# Antibody variants against a GntR-type helix-turn-helix protein

A glutamate in a loop, with a lysine as its next neighbour, marks this site on an HTH gntR-type domain-containing protein. Nearby helices add arginines and further acidic side chains.

Target sequence: MSFDFLPDKPIYQQLIDRITGDLIRGALQPGEKLPSVREYAVEAGVNANTMQRVYKELEGMGITETKRGQGTFVTENAERLGQLREEKKAQLIDDFIRNIEALGFTEEEIAESMTRRRQP

Starting antibody Fv: VH: QVQLVQSGAEVKKPGASVKVSCKASGYTFTSKAIHWVRQAPGQGLEWMGYINPSSGFTKYNEKFRGKATMTSDTSASTAYMELSSLRSDDTAVYYCARRGAIFASLAYWGQGTTVTVSS VL: DIVMTQSPSTLSASVGDRVTITCKASQDISNALAWYQQKPGKAPKLLISSASSLQSGVPSRFSGSGSGTEFTLTISSLQPDDFATYFCQQVYTPPFTFGQGTKLEIK

Structure prediction before any mutation:
């Protein structure tokens, strides 16, 4: 079985987004062990090189740690995990604003629409 | 072999408390969260929460906040769940479980602990 | 909370039948869906993770499919050992809610 990857983003990026999303949502917790590269590659239906890149990038982001002979674990660094959450939120807001501005919407139009979404 | 072995059945009166244990073996205890799931007689499964043994962090289903308290003892590789102020509708089988390698799917289950609350 | 709705609640079938159980989520949960089998007096047994990944030791007649909000568990040729109660669970965000269960009975 493989994941249903979208064609408009690199596969490794989609996997990173999935893992970081799981962490932000609480499906994956600090200090938990991730699957081996081989195990996850099989589960996701990707080659091992793709999954190795995913793990390398996660470690470079400071959200996982590899312990030799034991595997890869989610960091227990609460400060870094809090930063991850804020970084993702900021990214989503920036993406939203950029898309809205590209279509010519005004700040006033957006504010009004957001107000309407909050009403019961 | 990953194993979760739970403490034995309990019979309690309303208002009492009970502490269920879940002893883990076959893996590094602190590497995975322990989940608790309840099943009332003839009913479905309810997720109660989890504890991360490495940090002591807990996440509760709000339905059980104040009723259930989850703790762990890393030196004994054992997770605990205490139920307070027992009522007859707390009668259920309580399972501990651990996720598998990918995502929060519960691949390993204890045998269950029956808690009976009767007046 | 994400509500998981299984259908049917009870299913009567014969050995050799193809059966399908459906699970619907109240919001998009990607493929974060597990299927469990439970027999009376026993703990649940994980059959399928990630909507379609068959667990080691689970017979190949079991399969899962779906993503987003609709998921199915299929048993291609029912065996006597398969009469049990089946639960889906979303594992996307806490609380990790279960469906109400589907009891598969011998006809």
């Amino acid at each position: 079985m493989s994941f249903d990857f979208l064609p408009d983003k690199p596969i490794y990026q989609q996997l990173i987004d999935r893992i970081t999303g799981d962490l932000i949502r609480g499906a994956l917790q600090p200090g938990e062990k991730l699957p081996s590269v081989r195990e996850y590659a099989v589960e996701a239906g990707v080659n091992a090189n793709t999954m190795q890149r995913v793990y390398k990038e996660l470690e470079g982001m400071g959200i996982t740690e590899t312990k030799r002979g034991q595997g890869t674990f989610v960091t227990e660094n609460a400060e870094r995990l809090g930063q991850l959450r804020e970084e993702k939120k900021a990214q989503l807001i920036d993406d939203f604003i950029r898309n809205i501005e590209a279509l010519g919407f005004t700040e006033e139009e957006i504010a009004e629409s957001m107000t309407r979404r909050r009403q019961p | 072999q990953v194993q979760l072995v739970q403490s034995g059945a309990e019979v309690k009166k309303p208002g009492a408390s009970v502490k269920v244990s879940c002893k883990a073996s076959g893996y590094t205890f602190t590497s995975k969260a322990i989940h608790w799931v309840r099943q009332a007689p003839g009913q479905g499964l309810e997720w109660m929460g989890y504890i991360n043994p490495s940090s002591g962090f807990t996440k509760y289903n709000e339905k059980f906040r104040g009723k259930a308290t989850m703790t762990s003892d890393t030196s004994a590789s054992t997770a605990y769940m205490e139920l307070s102020s027992l009522r007859s509708d707390d009668t259920a089988v309580y399972y501990c479980a651990r996720r598998g390698a990918i995502f929060a799917s519960l691949a390993y289950w204890g045998q269950g602990t029956t808690v009976t609350v009767s007046s | 909370d994400i509500v998981m709705t299984q259908s049917p609640s009870t299913l009567s079938a014969s050995v050799g039948d193809r059966v399908t159980i459906t699970c619907k989520a109240s919001q998009d949960i990607s493929n974060a869906l597990a299927w469990y089998q439970q027999k009376p007096g026993k703990a649940p047994k994980l059959l399928i993770s990630s909507a379609s990944s068959l667990q080691s030791g689970v017979p190949s007649r079991f399969s899962g499919s779906g993503s987003g909000t609709e998921f199915t568990l299929t048993i291609s040729s029912l065996q006597p050992d398969d009469f049990a109660t089946y639960f889906c669970q979303q594992v996307y965000t806490p609380p990790f809610t279960f469906g109400q269960g589907t009891k598969l009975e011998i006809k």

All structures and binding effects here are computed, and only experiments could confirm them. Numbering runs sequentially along each chain and follows no antibody scheme. Each candidate is compared with the parent sequence, meaning the best design so far.

Candidate 1. Heavy K32Y replaces a CDR-H1 lysine that hydrogen-bonds to the backbone of target K33. Given this swap, the model expects improved binding, and it enters the parent sequence. The tyrosine only grazes target E32 and K33, while heavy R99 takes up a bond to the K33 backbone. Removing a positive charge beside the target lysine may be what helps.

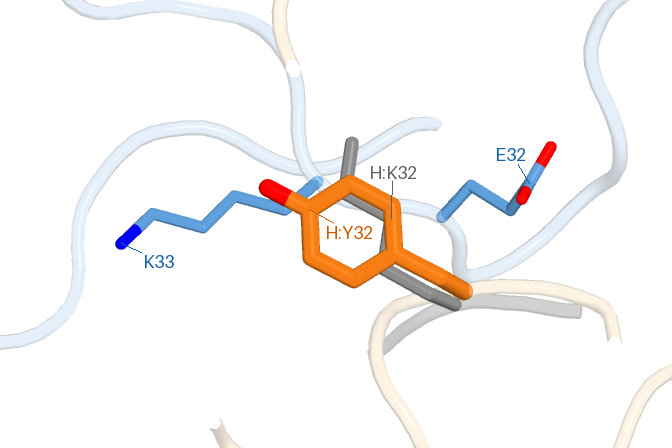
Heavy K32Y beside target E32 and K33, with the old side chain gray, the new one orange and target residues blue. Dashes in these pictures mark polar contacts in a single prediction; the text follows the consensus of the predictions, so the two can differ.

Candidate 2. Light F96H changes a CDR-L3 phenylalanine that rests on target A27. This variant is predicted to be a weaker binder than the parent sequence. Histidine makes only glancing contact with target G26 and A27, so a smaller, more polar ring probably covers this nonpolar spot less well.

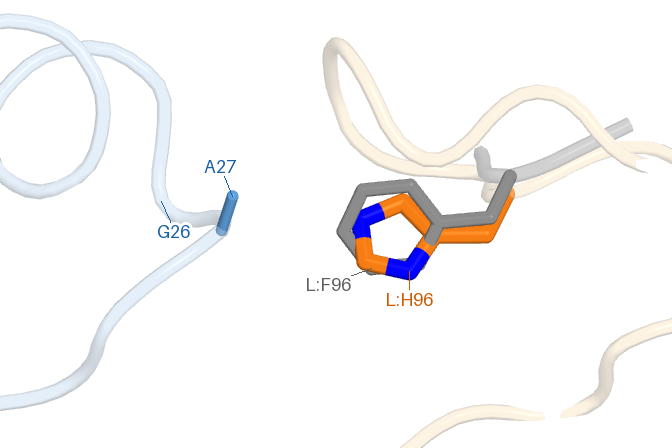
Light F96H beside target G26 and A27.

Candidate 3. Heavy F57M alters a CDR-H2 residue that just brushes target Q29. For this variant, the modelled interface binds about the same, and the parent sequence stays. Methionine finds no lasting contact, which suggests that the ring contributes little.

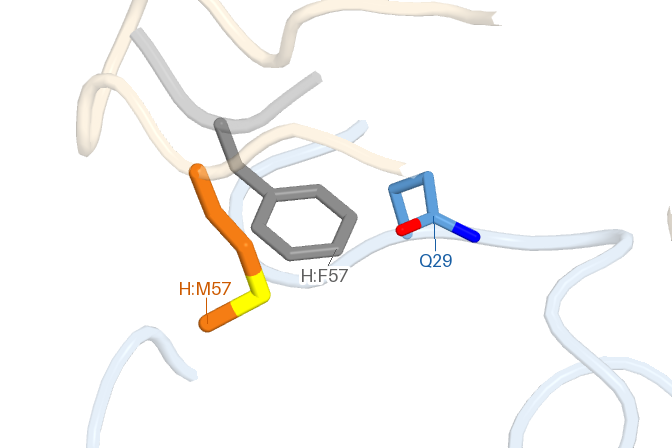
Heavy F57M near target Q29.

Candidate 4. Heavy R99W replaces the CDR-H3 arginine that forms a salt bridge with target E32 and a hydrogen bond to the target K33 backbone. Expected binding is greatly diminished. No reliable bound arrangement emerges, so there are no new contacts to read. Tryptophan cannot supply the charge pair, and its bulk may be hard to accommodate.

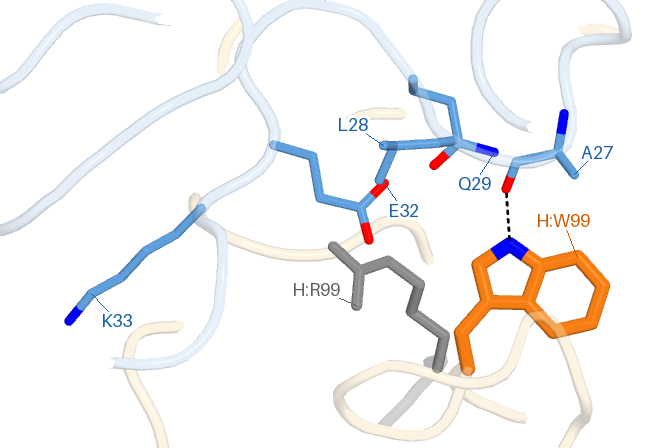
Heavy R99W with target A27, Q29, E32 and K33.

Candidate 5. Heavy Y32F and heavy R99L change both the tyrosine grazing target E32 and K33 and the arginine bonded to them. The pair makes a far weaker predicted binder. The model cannot place this antibody with confidence. Losing the arginine is the likely cause, given candidate 4, although this pair alone cannot separate the swaps.

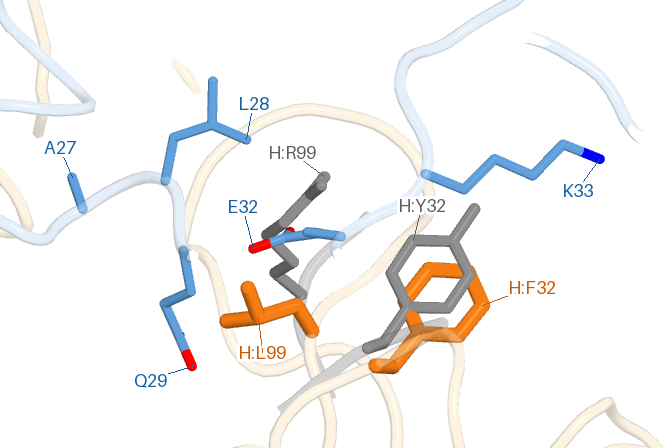
Heavy R99L and Y32F with target A27, Q29, E32 and K33.

Candidate 6. Heavy S54K replaces a serine hydrogen-bonded to target E76, and heavy I102G removes a side chain lying against target P35, E39, Y40 and E43. The computed interface binds better, and both swaps join the parent sequence. The lysine forms a salt bridge with target E76, despite the nearby positive charge of target K67. Glycine scarcely reaches target E43, but heavy A101 now settles on target P35. The gain could come from the charge pair, a better-seated CDR-H3, or both.

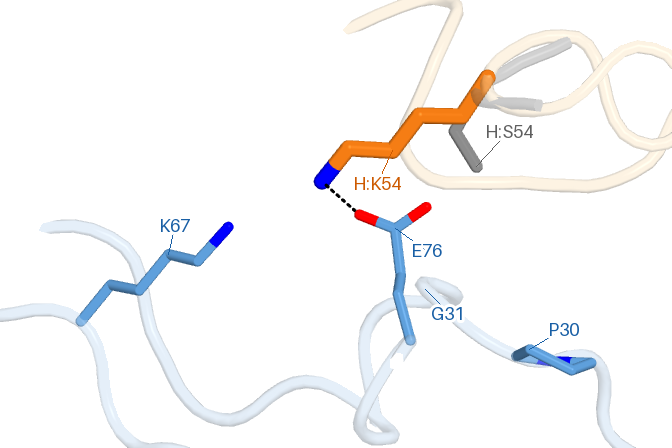
Heavy S54K with target P30, G31, K67 and E76.

Candidate 7. Light S50L changes a serine hydrogen-bonded to target E43, and light P94E changes a proline skimming target R25 and G26. Given these swaps, the model expects diminished binding. Leucine leans on target S2 and F3, and glutamate on target G26, while heavy Y50 loses its bond to that glycine's backbone. Lost hydrogen bonds or a less rigid CDR-L3 may outweigh the added contact.

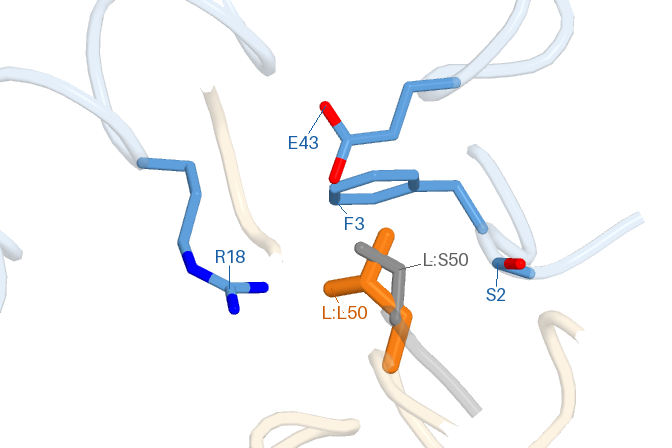
Light S50L with target S2, F3, R18 and E43.

Candidate 8. Heavy S31Y alters a residue paired backbone to backbone with target K33, and light T93Y alters one resting on target R25. The variant is a weaker binder in the prediction. Both contacts survive, and heavy Y31 also reaches target F73 and Q70. However, heavy F103 loses contact with target D22 and A27, so the larger side chains may nudge CDR-H3 out of place.

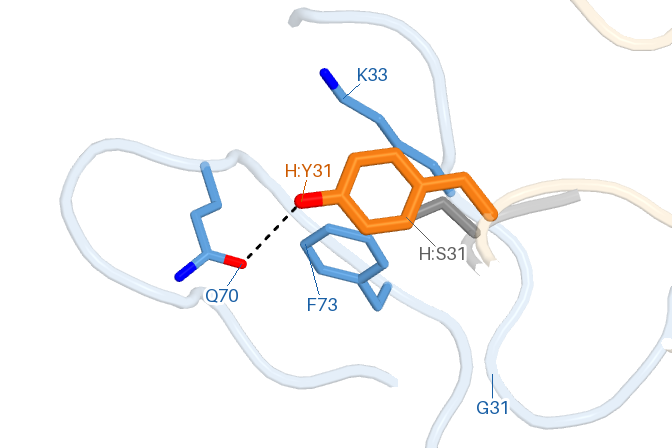
Heavy S31Y with target G31, K33, Q70 and F73.

Candidate 9. Heavy G102K puts a long, charged side chain where glycine hardly meets target E43. The modelled interface binds far worse. Lysine only skims target P35 and E43 and forms no salt bridge, while heavy A101 comes off target P35 and heavy F103 off target A27. The loop may need this position small to sit closely.

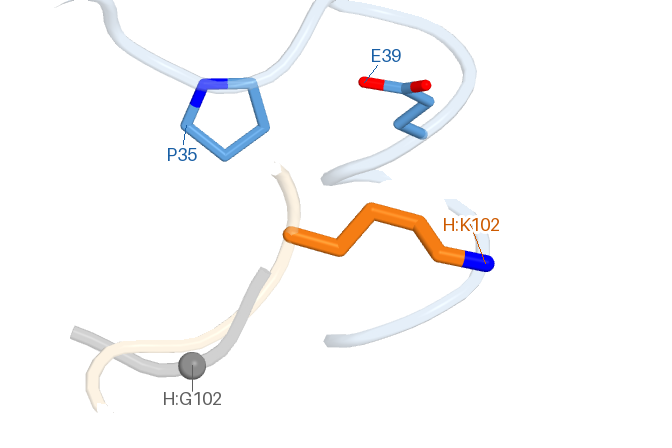
Heavy G102K near target P35 and E39, with the old binder laid onto the new pose.

Candidate 10. Heavy S31D and light S50D replace serines bonded to the target K33 backbone and to target E43, respectively. Expected binding is improved, and both swaps pass into the parent sequence. Heavy D31 keeps the backbone bond and lies against target K33 and F73. Light D50 forms a salt bridge with target R18, though it sits near the like-charged E43. Meanwhile, heavy K54 trades its salt bridge for a bond to the target G31 backbone. Each aspartate has a positive neighbour, so either could explain the gain.

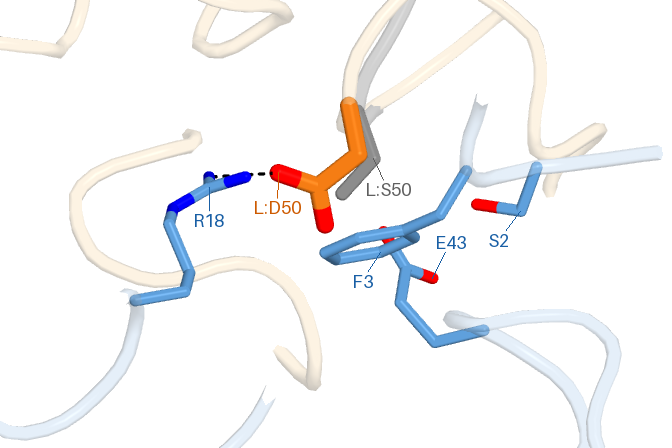
Light S50D with target S2, F3, R18 and E43.

Candidate 11. Light D50H replaces the aspartate that pairs with target R18 and touches target F3 and E43. This makes a weaker predicted binder. Histidine still touches F3 and E43 and hydrogen-bonds to the latter, but the salt bridge is gone. Pairing with the arginine appears to be worth more than relieving repulsion from the glutamate.

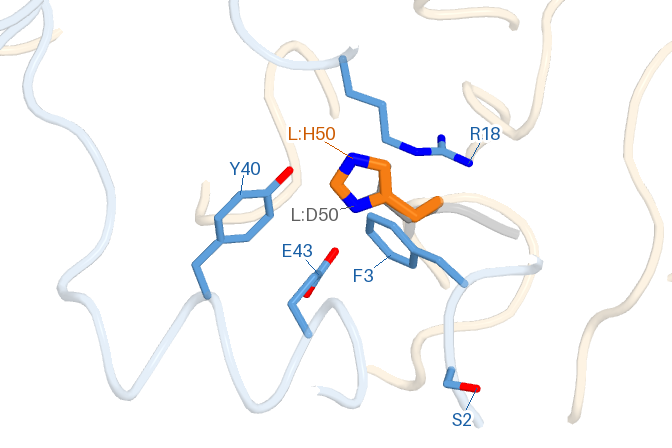
Light D50H with target F3, R18, Y40 and E43.

Candidate 12. Heavy R99G removes the arginine bonded to target E32 and K33, while light Y92N replaces a tyrosine that holds target R25 through packing and a backbone bond. For this variant, the computed interface binds worse. Asparagine keeps those contacts and adds a hydrogen bond to target R25, but glycine makes no stable contact. As in candidate 4, the missing arginine is the probable cost.

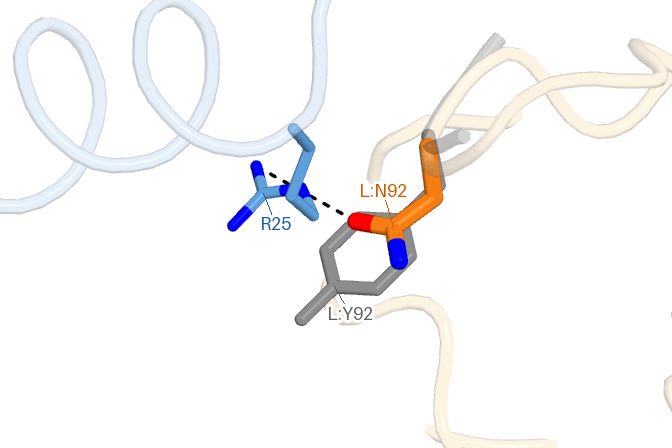
Light Y92N beside target R25.

Candidate 13. Light S53Y enlarges a CDR-L2 serine that sits against target E43. Given this swap, the model expects diminished binding. Tyrosine finds no new partner, and heavy F103 loses its hold on target D22 and A27. Bulk here may shift the antibody enough to loosen CDR-H3.

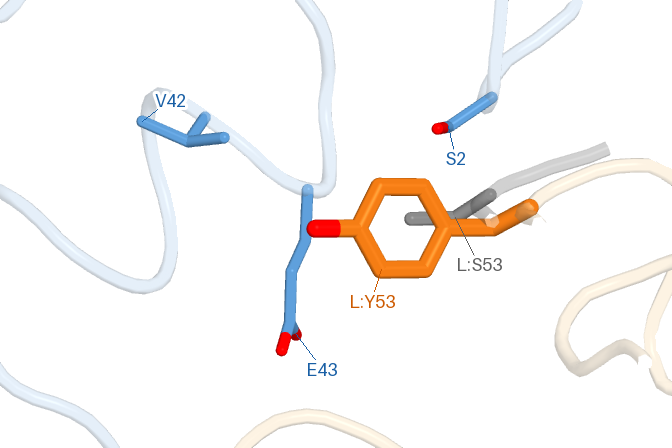
Light S53Y with target S2, V42 and E43.

Candidate 14. Heavy A101I and light S53T enlarge residues touching target P35 and E43, respectively. The variant is predicted to be about as effective a binder as the parent sequence, which is kept. Isoleucine extends to target E39 and E43, and threonine bonds to the E43 backbone. The contacts do not explain why these additions bring no gain.

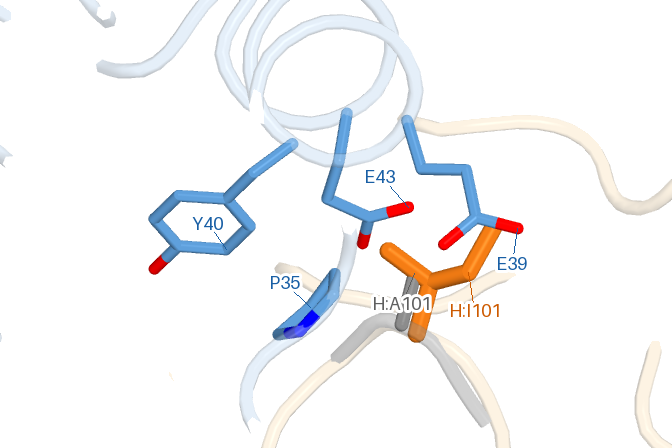
Heavy A101I with target P35, E39, Y40 and E43.

Candidate 15. Heavy K54Y replaces the lysine that bonds to the target G31 backbone and rests on target E76, and light V91I changes a valine in faint contact with target A27. The modelled interface binds far worse. Tyrosine bonds to target E76 but leaves G31, and isoleucine gains nothing. Heavy F103 and A104 both lose target A27, which hints at crowding, although neither swap is tested alone.

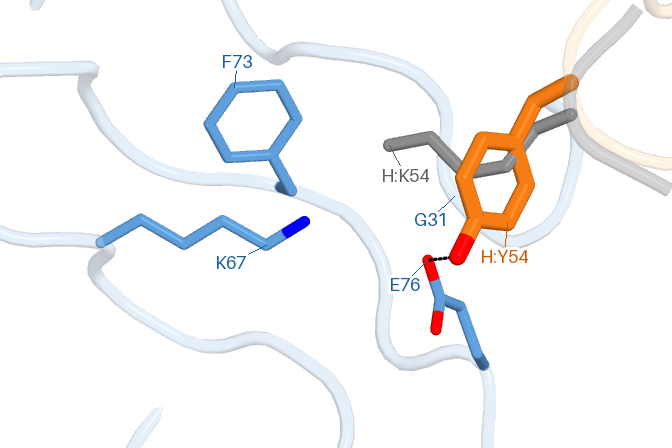
Heavy K54Y with target G31, K67, F73 and E76.

Candidate 16. Heavy Y32F removes the hydroxyl from a ring that now lies against target K33. Expected binding is essentially unaltered, and the parent sequence keeps tyrosine. Phenylalanine makes the same contact, so the hydroxyl seems dispensable. This also points to heavy R99L as the problem in candidate 5.

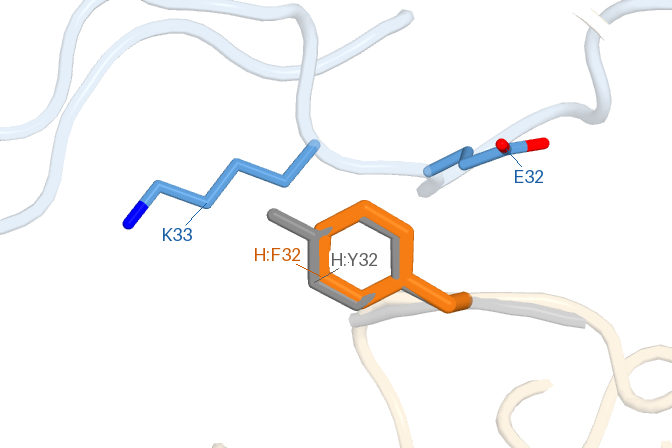
Heavy Y32F beside target E32 and K33.

Candidate 10 ranks highest overall, with predicted binding far better than the start. It carries heavy S31D, K32Y, S54K and I102G, together with light S50D.

Final sequence: VH: QVQLVQSGAEVKKPGASVKVSCKASGYTFTDYAIHWVRQAPGQGLEWMGYINPKSGFTKYNEKFRGKATMTSDTSASTAYMELSSLRSDDTAVYYCARRGAGFASLAYWGQGTTVTVSS VL: DIVMTQSPSTLSASVGDRVTITCKASQDISNALAWYQQKPGKAPKLLISDASSLQSGVPSRFSGSGSGTEFTLTISSLQPDDFATYFCQQVYTPPFTFGQGTKLEIK

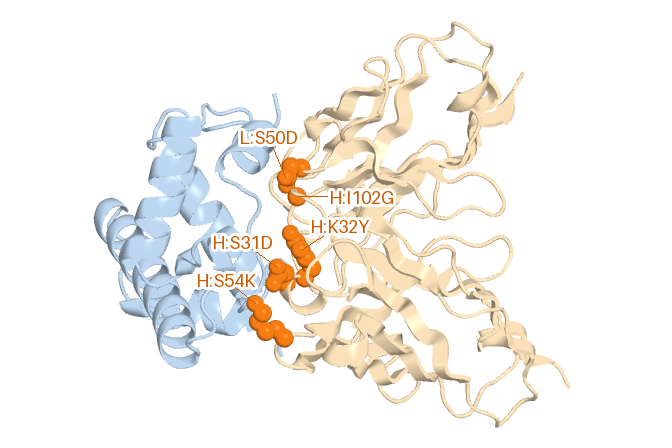
The whole final complex, with the target pale blue, the binder pale orange and side chains that differ from the start as orange spheres.

Against this target, the predictions favor an arginine at heavy 99 to engage target E32 and the K33 backbone, and an aromatic ring at heavy 32. Heavy F103 fills a largely nonpolar patch that includes target I19, L28, L34, P35 and Y40, though no candidate varies it. Phenylalanine is preferred to histidine at light 96, over target A27, and aspartate suits light 50, opposite target R18. Aspartate at heavy 31, lysine at heavy 54 and glycine at heavy 102 are also favored, although each arrives in a paired swap. The predictions argue against removing heavy R99, placing lysine at heavy 102 or tyrosine at light 53, and adding contacts elsewhere at the expense of those made by heavy F103.